Substitutions in a minibinder against the Appavirus head-to-tail stopper

The target was the head-to-tail stopper from Appavirus.

Target sequence: MSDFADIFDDWLTQSVTLRSLLGMTADGPKHADPVPVEDVAVEHARRLVRDSDGREVVSETTLYVPDGKPPFRPGDEVRIGDALATVIRVADFEPFGLFGHKVVNLT

Starting minibinder sequence: MEERLRAMSKEELEKLLKALKYLGYKFSEAKHDPDFPPSEEEREVMEEILSYLGVDDFEENYARIVEKIMELLRQ

Predicted structure:
């Protein structure tokens, strides 16, 4: 690092596209039109999480979403670059009493 | 701590605040779920912030640092 300020340029600067789950149809899940969600963090790491049915599922990717962004719900479709993923679960956190955010686990 | 923060530009303070938000997410999550610790890079950046600001513990000083940054950004 040649400058203190340069060590933290890359965080909470990523963007994803969210397509909210509208419902299930005869042809499978139907999703809304895509909405960009900016200034999030994307972490590519395998985690074992529990879905809404209590089943253990492998999450390939985790999003850290600051307050004030569109809501993410299980079953929503999320695009990250070329990759397409589905929301497994969403948890609310508030670091040390500040900056509430969502932790979103994706397939 | 305050003198080092006052020496930073508004742009630098905004970048630091973003980093502190993210690091707050990571270190707070690790506290609730020890299977997902912060990465080596995340820990190193956190330690560099503490060193630059002359403080010794992230959690203990987090609110004070953030509140001072937000105060300076309001000026």

All structures and binding effects described here were predicted by evaluating computer-generated interfaces, and none was measured.

Step 1 introduced E12Y and A19S into the binder's second helix, and the modelled interaction became much weaker. Binder E12 had only grazed target A5, whereas A19 had rested against target F8 and W11. The variant could not be placed reliably on the target. A serine hydroxyl may be poorly suited to those aromatic rings, but its effect could not be separated from that of the new tyrosine. The starting design remained the incumbent, the best design so far.

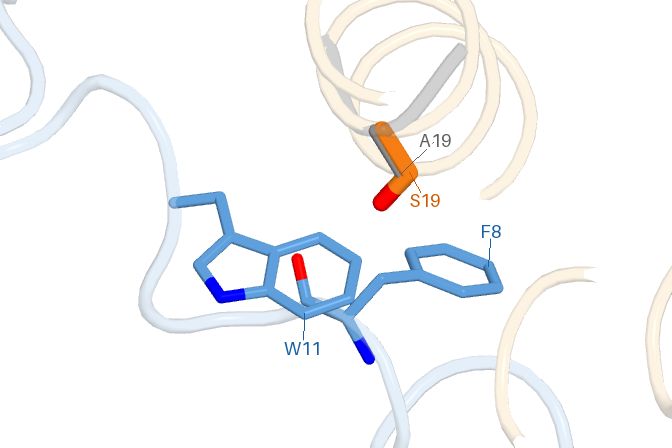
Binder A19S beside target F8 and W11, with the old side chain in gray, the new one in orange and target residues in blue. In every panel, a dashed line is a polar contact in that particular model; the discussion ignores those that don't recur across predictions.

Step 2 combined L16I and Y25F, giving a design less likely to bind, by the model. Binder I16 touched target F8 as the leucine had. F25 kept the tyrosine's contacts with target L12, Y64, P95 and H101 and added P66, while binder E12 gained a hydrogen bond to the backbone of target S2. These contacts did not explain the decline, and the pair was dropped.

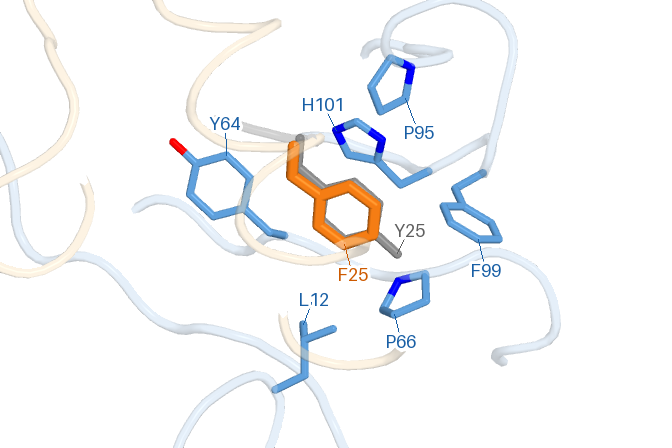
Binder Y25F among target L12, Y64, P66, P95 and H101.

In step 3, K18N and F58L weakened the modelled interaction and were not kept. Binder K18 had formed a salt bridge with target D39; the neutral asparagine lay against target L12 and P66 instead. In the fourth helix, L58 still met target F96. Elsewhere, packing shifted and binder E29 lost its salt bridge to target R47 and its hydrogen bond to Y64. The lost charge pairs may have outweighed the new packing.

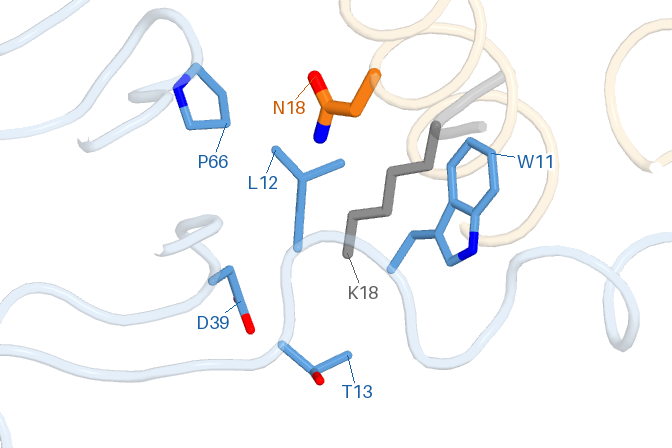
Binder K18N near target L12, D39 and P66.

With Y25I and F58Y in step 4, predicted binding was weaker than the incumbent's. Binder I25 retained target Y64 and H101 and reached W11, but gave up L12 and P95. Binder Y58 stayed on target F96. A short, branched side chain may fill the site at position 25 less well than a ring, although that substitution was not tested alone.

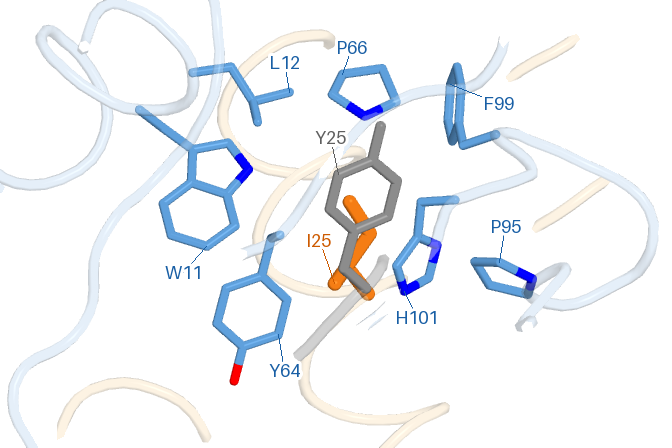
Binder Y25I with target W11, L12, Y64, P95 and H101.

Step 5 made Y22R and S28N in the second helix, and the modelled interaction grew stronger. Binder Y22 had contacted target W11, L12 and A41, whereas R22 lay against F8 and W11. N28 kept the serine's contacts with target P95 and P95's neighbour F96. Binder L23 and E42 also reached target F8, and binder K26 no longer sat close to the like-charged target R47. Arginine can stack against aromatic rings, so both packing and reduced repulsion may have helped. This variant became the incumbent.

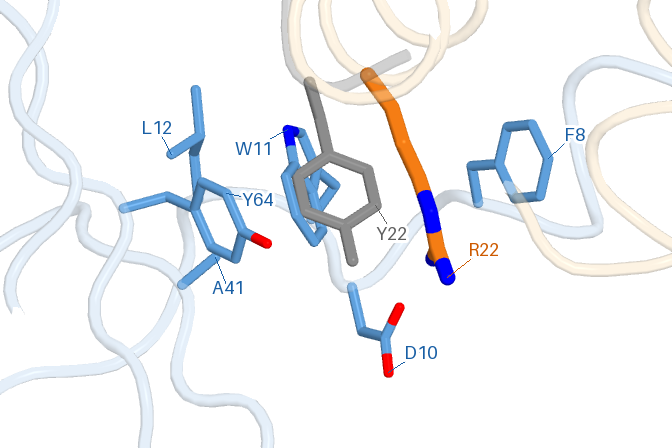
Binder Y22R beside target F8, W11, L12 and A41.

Step 6, pairing K15M with E48K, made binding far less likely in the model. In the incumbent, binder K15 touched target A5 and formed a salt bridge with D6, while E48, in the third helix, just brushed target F4. No dependable arrangement emerged for the variant. Methionine cannot form that salt bridge, but the charge reversal at position 48 could also have contributed.

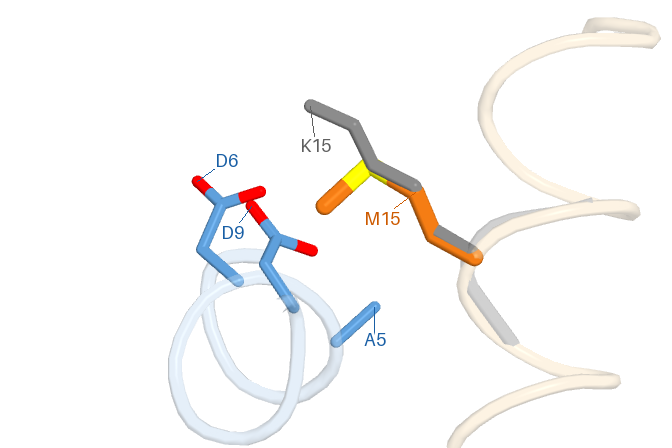
Binder K15M near target A5, D6 and D9.

In step 7, K15H and P37E strengthened the modelled interaction. Binder H15 kept the contact with target A5 without the salt bridge to D6, suggesting that this charge pair was dispensable. Loop position 37 made no persistent target contact as either residue. Binder E41 gained packing with target F8, and binder Y52 with target M1, while E29 stopped packing against target Y64. The substituted residues' own contacts did not explain the gain. Both substitutions were carried forward.

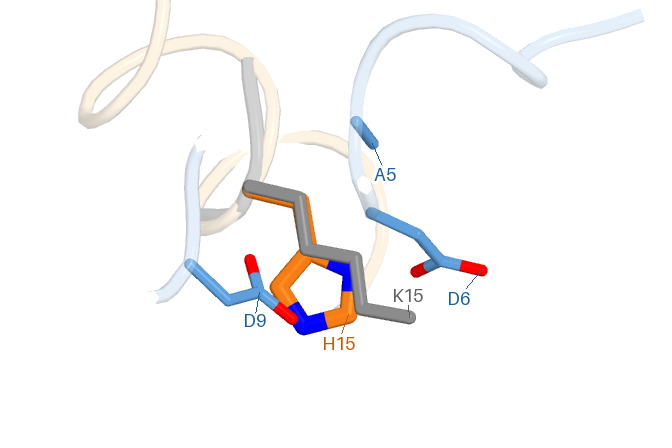
Binder K15H near target A5, D6 and D9.

H15I and A19S followed in step 8, leaving the predicted interaction much weaker. Binder I15 contacted target F8 and L12 instead of A5, and S19 pressed against target F8, which the alanine had only skimmed. Meanwhile, binder N28 lost target F96, and binder E41 lost target I7 and F8. The local gains seemed to come at the expense of the wider fit. A19S had now appeared in two rejected pairs, though never alone.

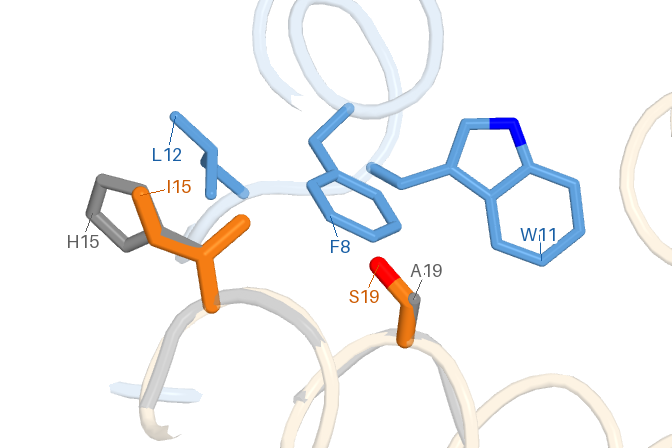
Binder H15I and A19S with target F8, W11 and L12.

Step 9 introduced K26H and N28L, and the model found the design far less likely to bind. Binder K26 had lain along target W11 and Y64 while forming a salt bridge with E43, and N28 had met target P95 and F96. The variant's placement was uncertain. Histidine, shorter and usually neutral, would probably replace neither the reach nor the charge of lysine, and leucine may have fitted poorly at position 28.

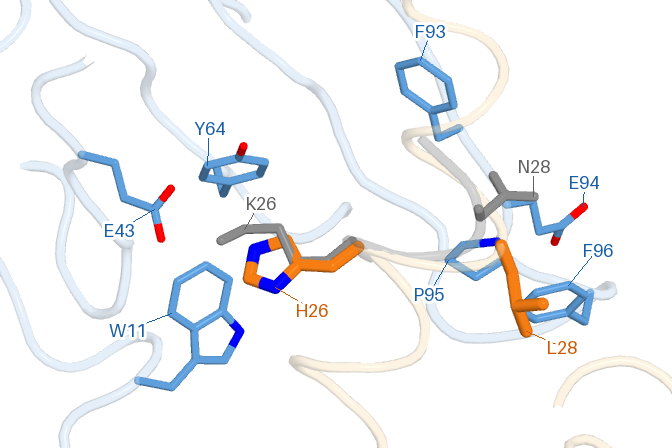
Binder K26H and N28L with target W11, E43, Y64, P95 and F96.

After K21M and E48F in step 10, the modelled interaction weakened sharply. Binder K21 had packed against target L12 and F99, with E48 at the fringe of target F4. Hydrophobic replacements might seem suited to such neighbours, but the model gave no trustworthy complex, leaving the cause unresolved.

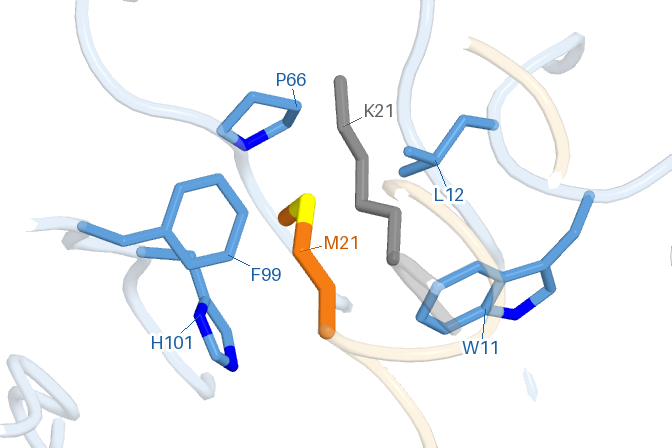
Binder K21M near target W11, L12 and F99.

Step 11 combined the reversion R22Y with E41L, and predicted binding fell steeply. In the incumbent, binder R22 lay on target F8 and W11 and also formed a salt bridge with E43; binder E41 contacted target I7 and F8. The variant had no well-defined binding position. Tyrosine could offer packing but no positive charge, which was consistent with a useful role for R22, although E41L confounded the comparison.

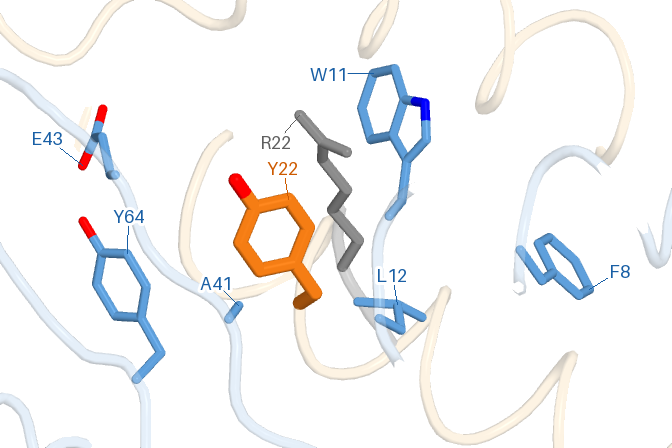
Binder R22Y beside target F8, W11 and E43.

In step 12, Y25K and A63M made the design much less likely to bind, by the model. Binder Y25 had nestled among target W11, L12, Y64 and H101, while A63 lay at the edge of target F96 and L98. New contacts could not be assigned with confidence. Placing a charge in the largely aromatic surroundings of position 25 was one plausible cost.

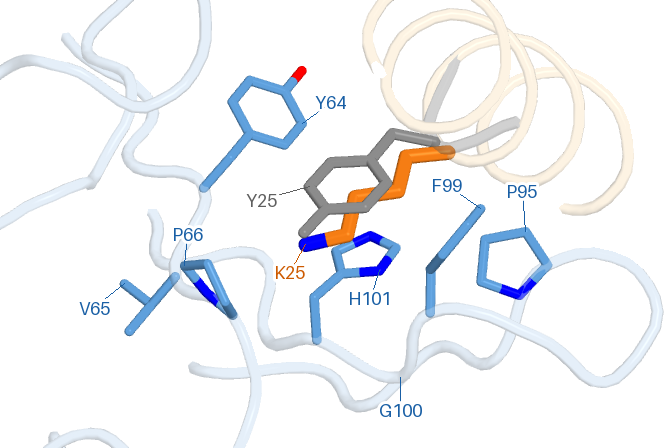
Binder Y25K among target Y64, P66, P95, F99 and H101.

Step 13 replaced two lysines of the second helix through K21I and K31L, and the design became more likely to bind in the model. Binder I21 kept target F99 but released L12. K31 had made no lasting contact, whereas L31 packed against target F96. Nonpolar side chains plausibly suited these two phenylalanines of the target loop, though their contributions were not separated. Binder E29 lost its hydrogen bond to target Y64 without cancelling the gain. The variant became the incumbent.

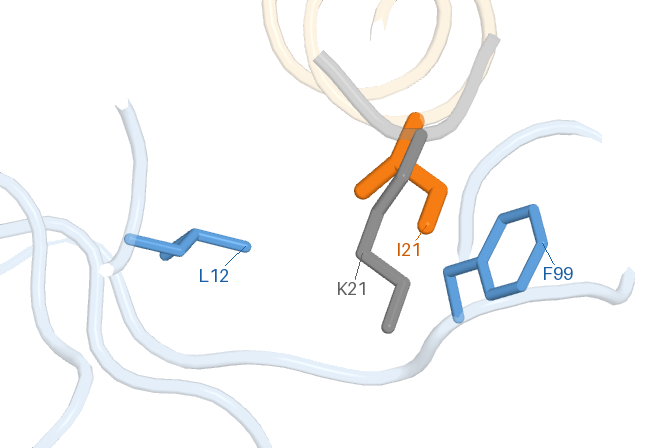
Binder K21I beside target L12 and F99.

K68E and M70E, made in the fourth helix in step 14, greatly weakened the modelled interaction. Neither original residue consistently touched the target in the incumbent, and of the replacements only E70 grazed target F99. Farther away, binder R22 lost its salt bridge to target E43, L16 lost target F4, and H15 exchanged its hydrogen bond to target D9 for one to the A5 backbone. Binder Y25 gained packing with target F93 and a hydrogen bond to H101. The harm may therefore have been indirect, through a shift in how the binder sat.

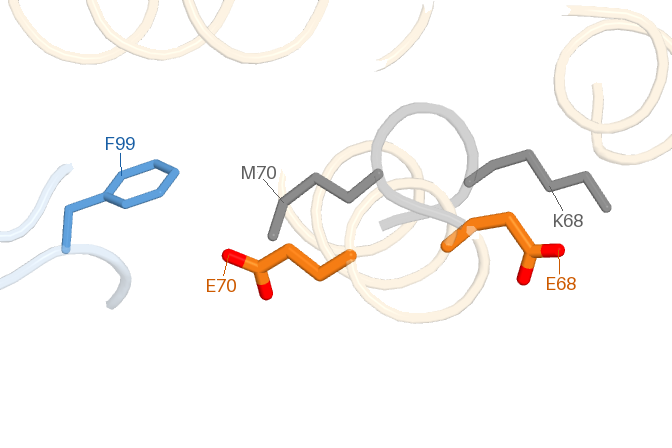
Binder M70E and K68E with target F99.

Step 15 paired K18R with F36L, and binding became far less likely by the model's estimate. Binder K18 had scarcely reached target D9; R18 packed against it and formed a hydrogen bond to the backbone of target W11. In the binder loop, L36 kept the contact with target R47. Leucine lacks the ring that lets phenylalanine stack with arginine, a possible cost, but the contacts alone did not account for so large a decline.

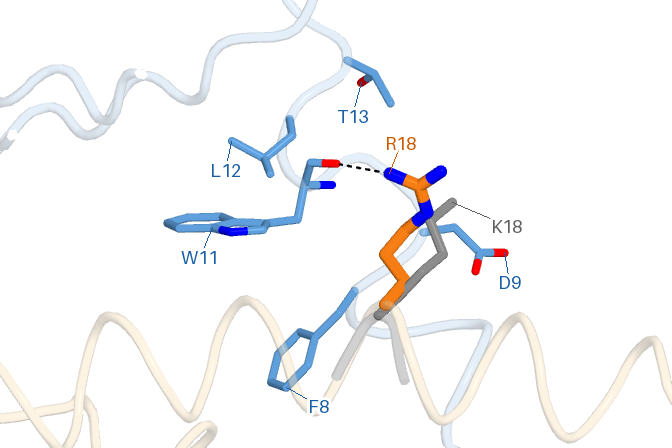
Binder K18R near target D9 and W11.

With A19F and Y25M in step 16, the modelled interaction was far weaker. Binder A19 had sat against target F8, and Y25 against target W11, L12, Y64 and H101. The model could not settle on a complex. Phenylalanine may have crowded a space suited to alanine, while methionine removed a broad, rigid packing surface.

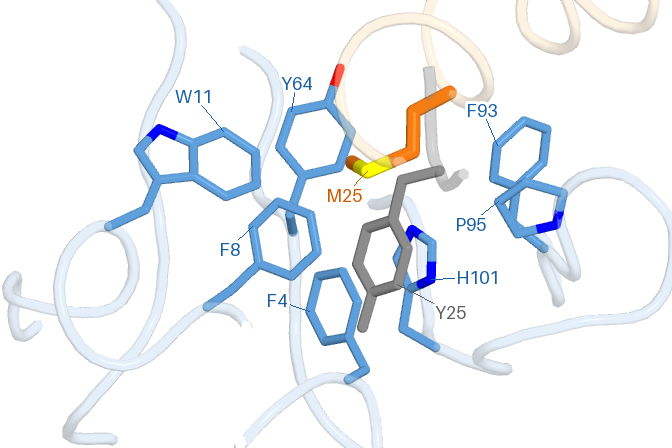
Binder Y25M with target W11, Y64, F93, P95 and H101.

Step 17 introduced L17K and A63E, which weakened predicted binding considerably. Binder position 17 remained in marginal contact with target F99, and E63 now packed against target L98. Binder V45 gained target I7, but H15 lost its hydrogen bond to target D9 and Y25 lost target L12. Both substitutions put charges beside the target's hydrophobic loop, where shedding water would probably be costly.

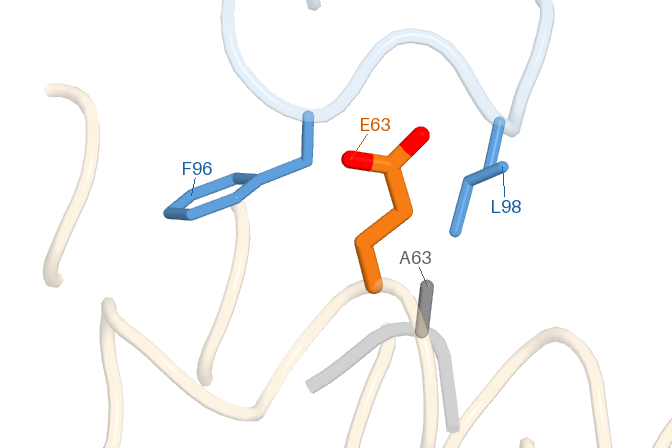
Binder A63E beside target F96 and L98.

In step 18, K18F and Y25Q yielded a design much less likely to bind, according to the model. Binder K18 had been peripheral, just reaching target D9, whereas Y25 had occupied the site lined by target W11, L12, Y64 and H101. No reliable geometry was obtained. A flexible, polar glutamine was probably a poor substitute for the ring, though K18F may have shared responsibility.

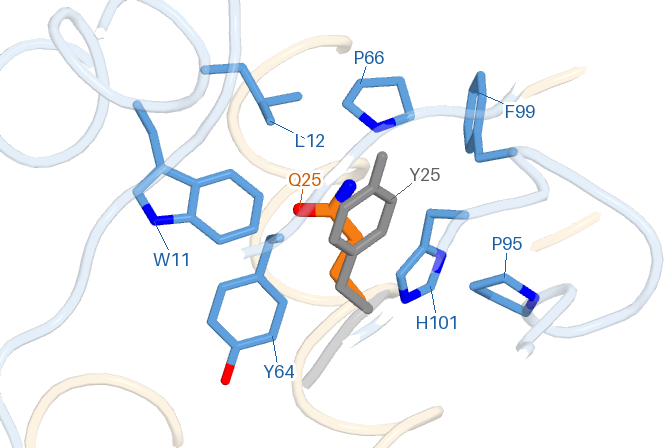
Binder Y25Q among target W11, L12, Y64 and H101.

Step 19 made L17F and E29G, and the modelled interaction became much weaker. Binder F17 turned a glancing contact with target F99 into packing, and binder Y52 gained target F4. However, G29 had no stable target contact, whereas the glutamate had formed a salt bridge with target R47. Losing that pair, together with glycine's tendency to destabilize helices, may have outweighed the added packing. The incumbent was retained.

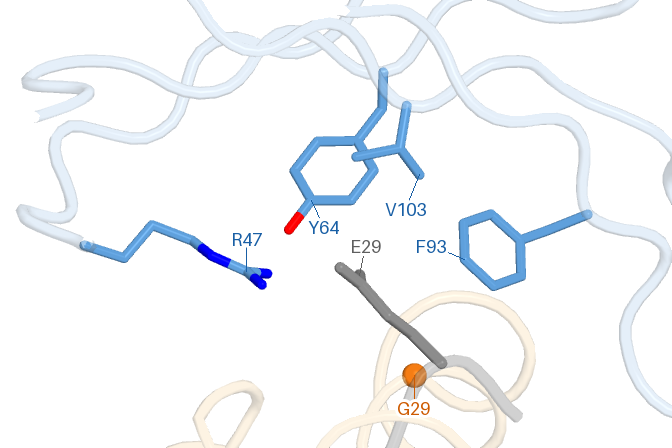
Binder E29G near target R47, Y64, F93 and V103.

The best design overall was the incumbent from step 13, which carried K15H, K21I, Y22R, S28N, K31L and P37E. By the model, it was far more likely to bind than the starting design, and its interface was predicted with confidence.

Final minibinder sequence: MEERLRAMSKEELEHLLKALIRLGYKFNEALHDPDFEPSEEEREVMEEILSYLGVDDFEENYARIVEKIMELLRQ

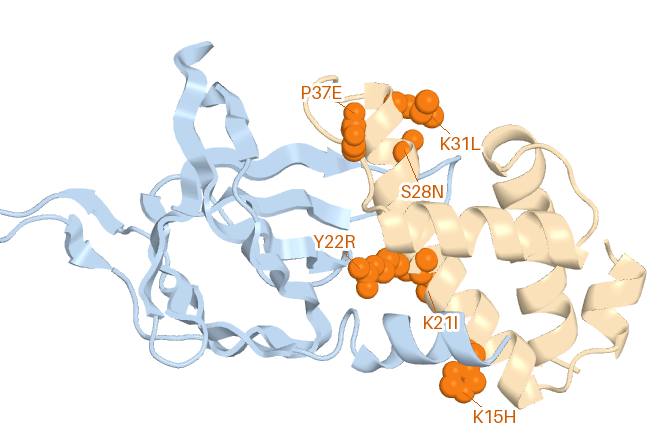
The whole final complex, with the target in pale blue, the binder in pale orange and side chains that differ from the start as orange spheres.

Because substitutions came in pairs, preferences at single positions remained inferences. The predictions favored a binder whose second helix covered the target's aromatic surface, with tyrosine at position 25 against target W11, L12, Y64 and H101; every variant replacing it fared worse, even with phenylalanine. A small alanine at binder position 19, with nonpolar L16, L23, V45 and I49, covered target F4 and F8. The target loop bearing F96, L98 and F99 was met by hydrophobic binder residues I21, L31, Y62 and V66, alongside N28 and E59.

Around this packing, the predictions favored long, positive side chains at binder positions 22 and 26 for target E43, acidic ones at 29 and 33 with phenylalanine at 36 for target R47, and histidine at 15 to hydrogen-bond with target D9. They argued against removing those charge pairs, placing polar or bulky residues at binder position 19, and adding charges near the target's hydrophobic loop at binder positions 17, 63 or 70. Extra local contacts were no assurance of stronger predicted binding, particularly when established ones were lost elsewhere.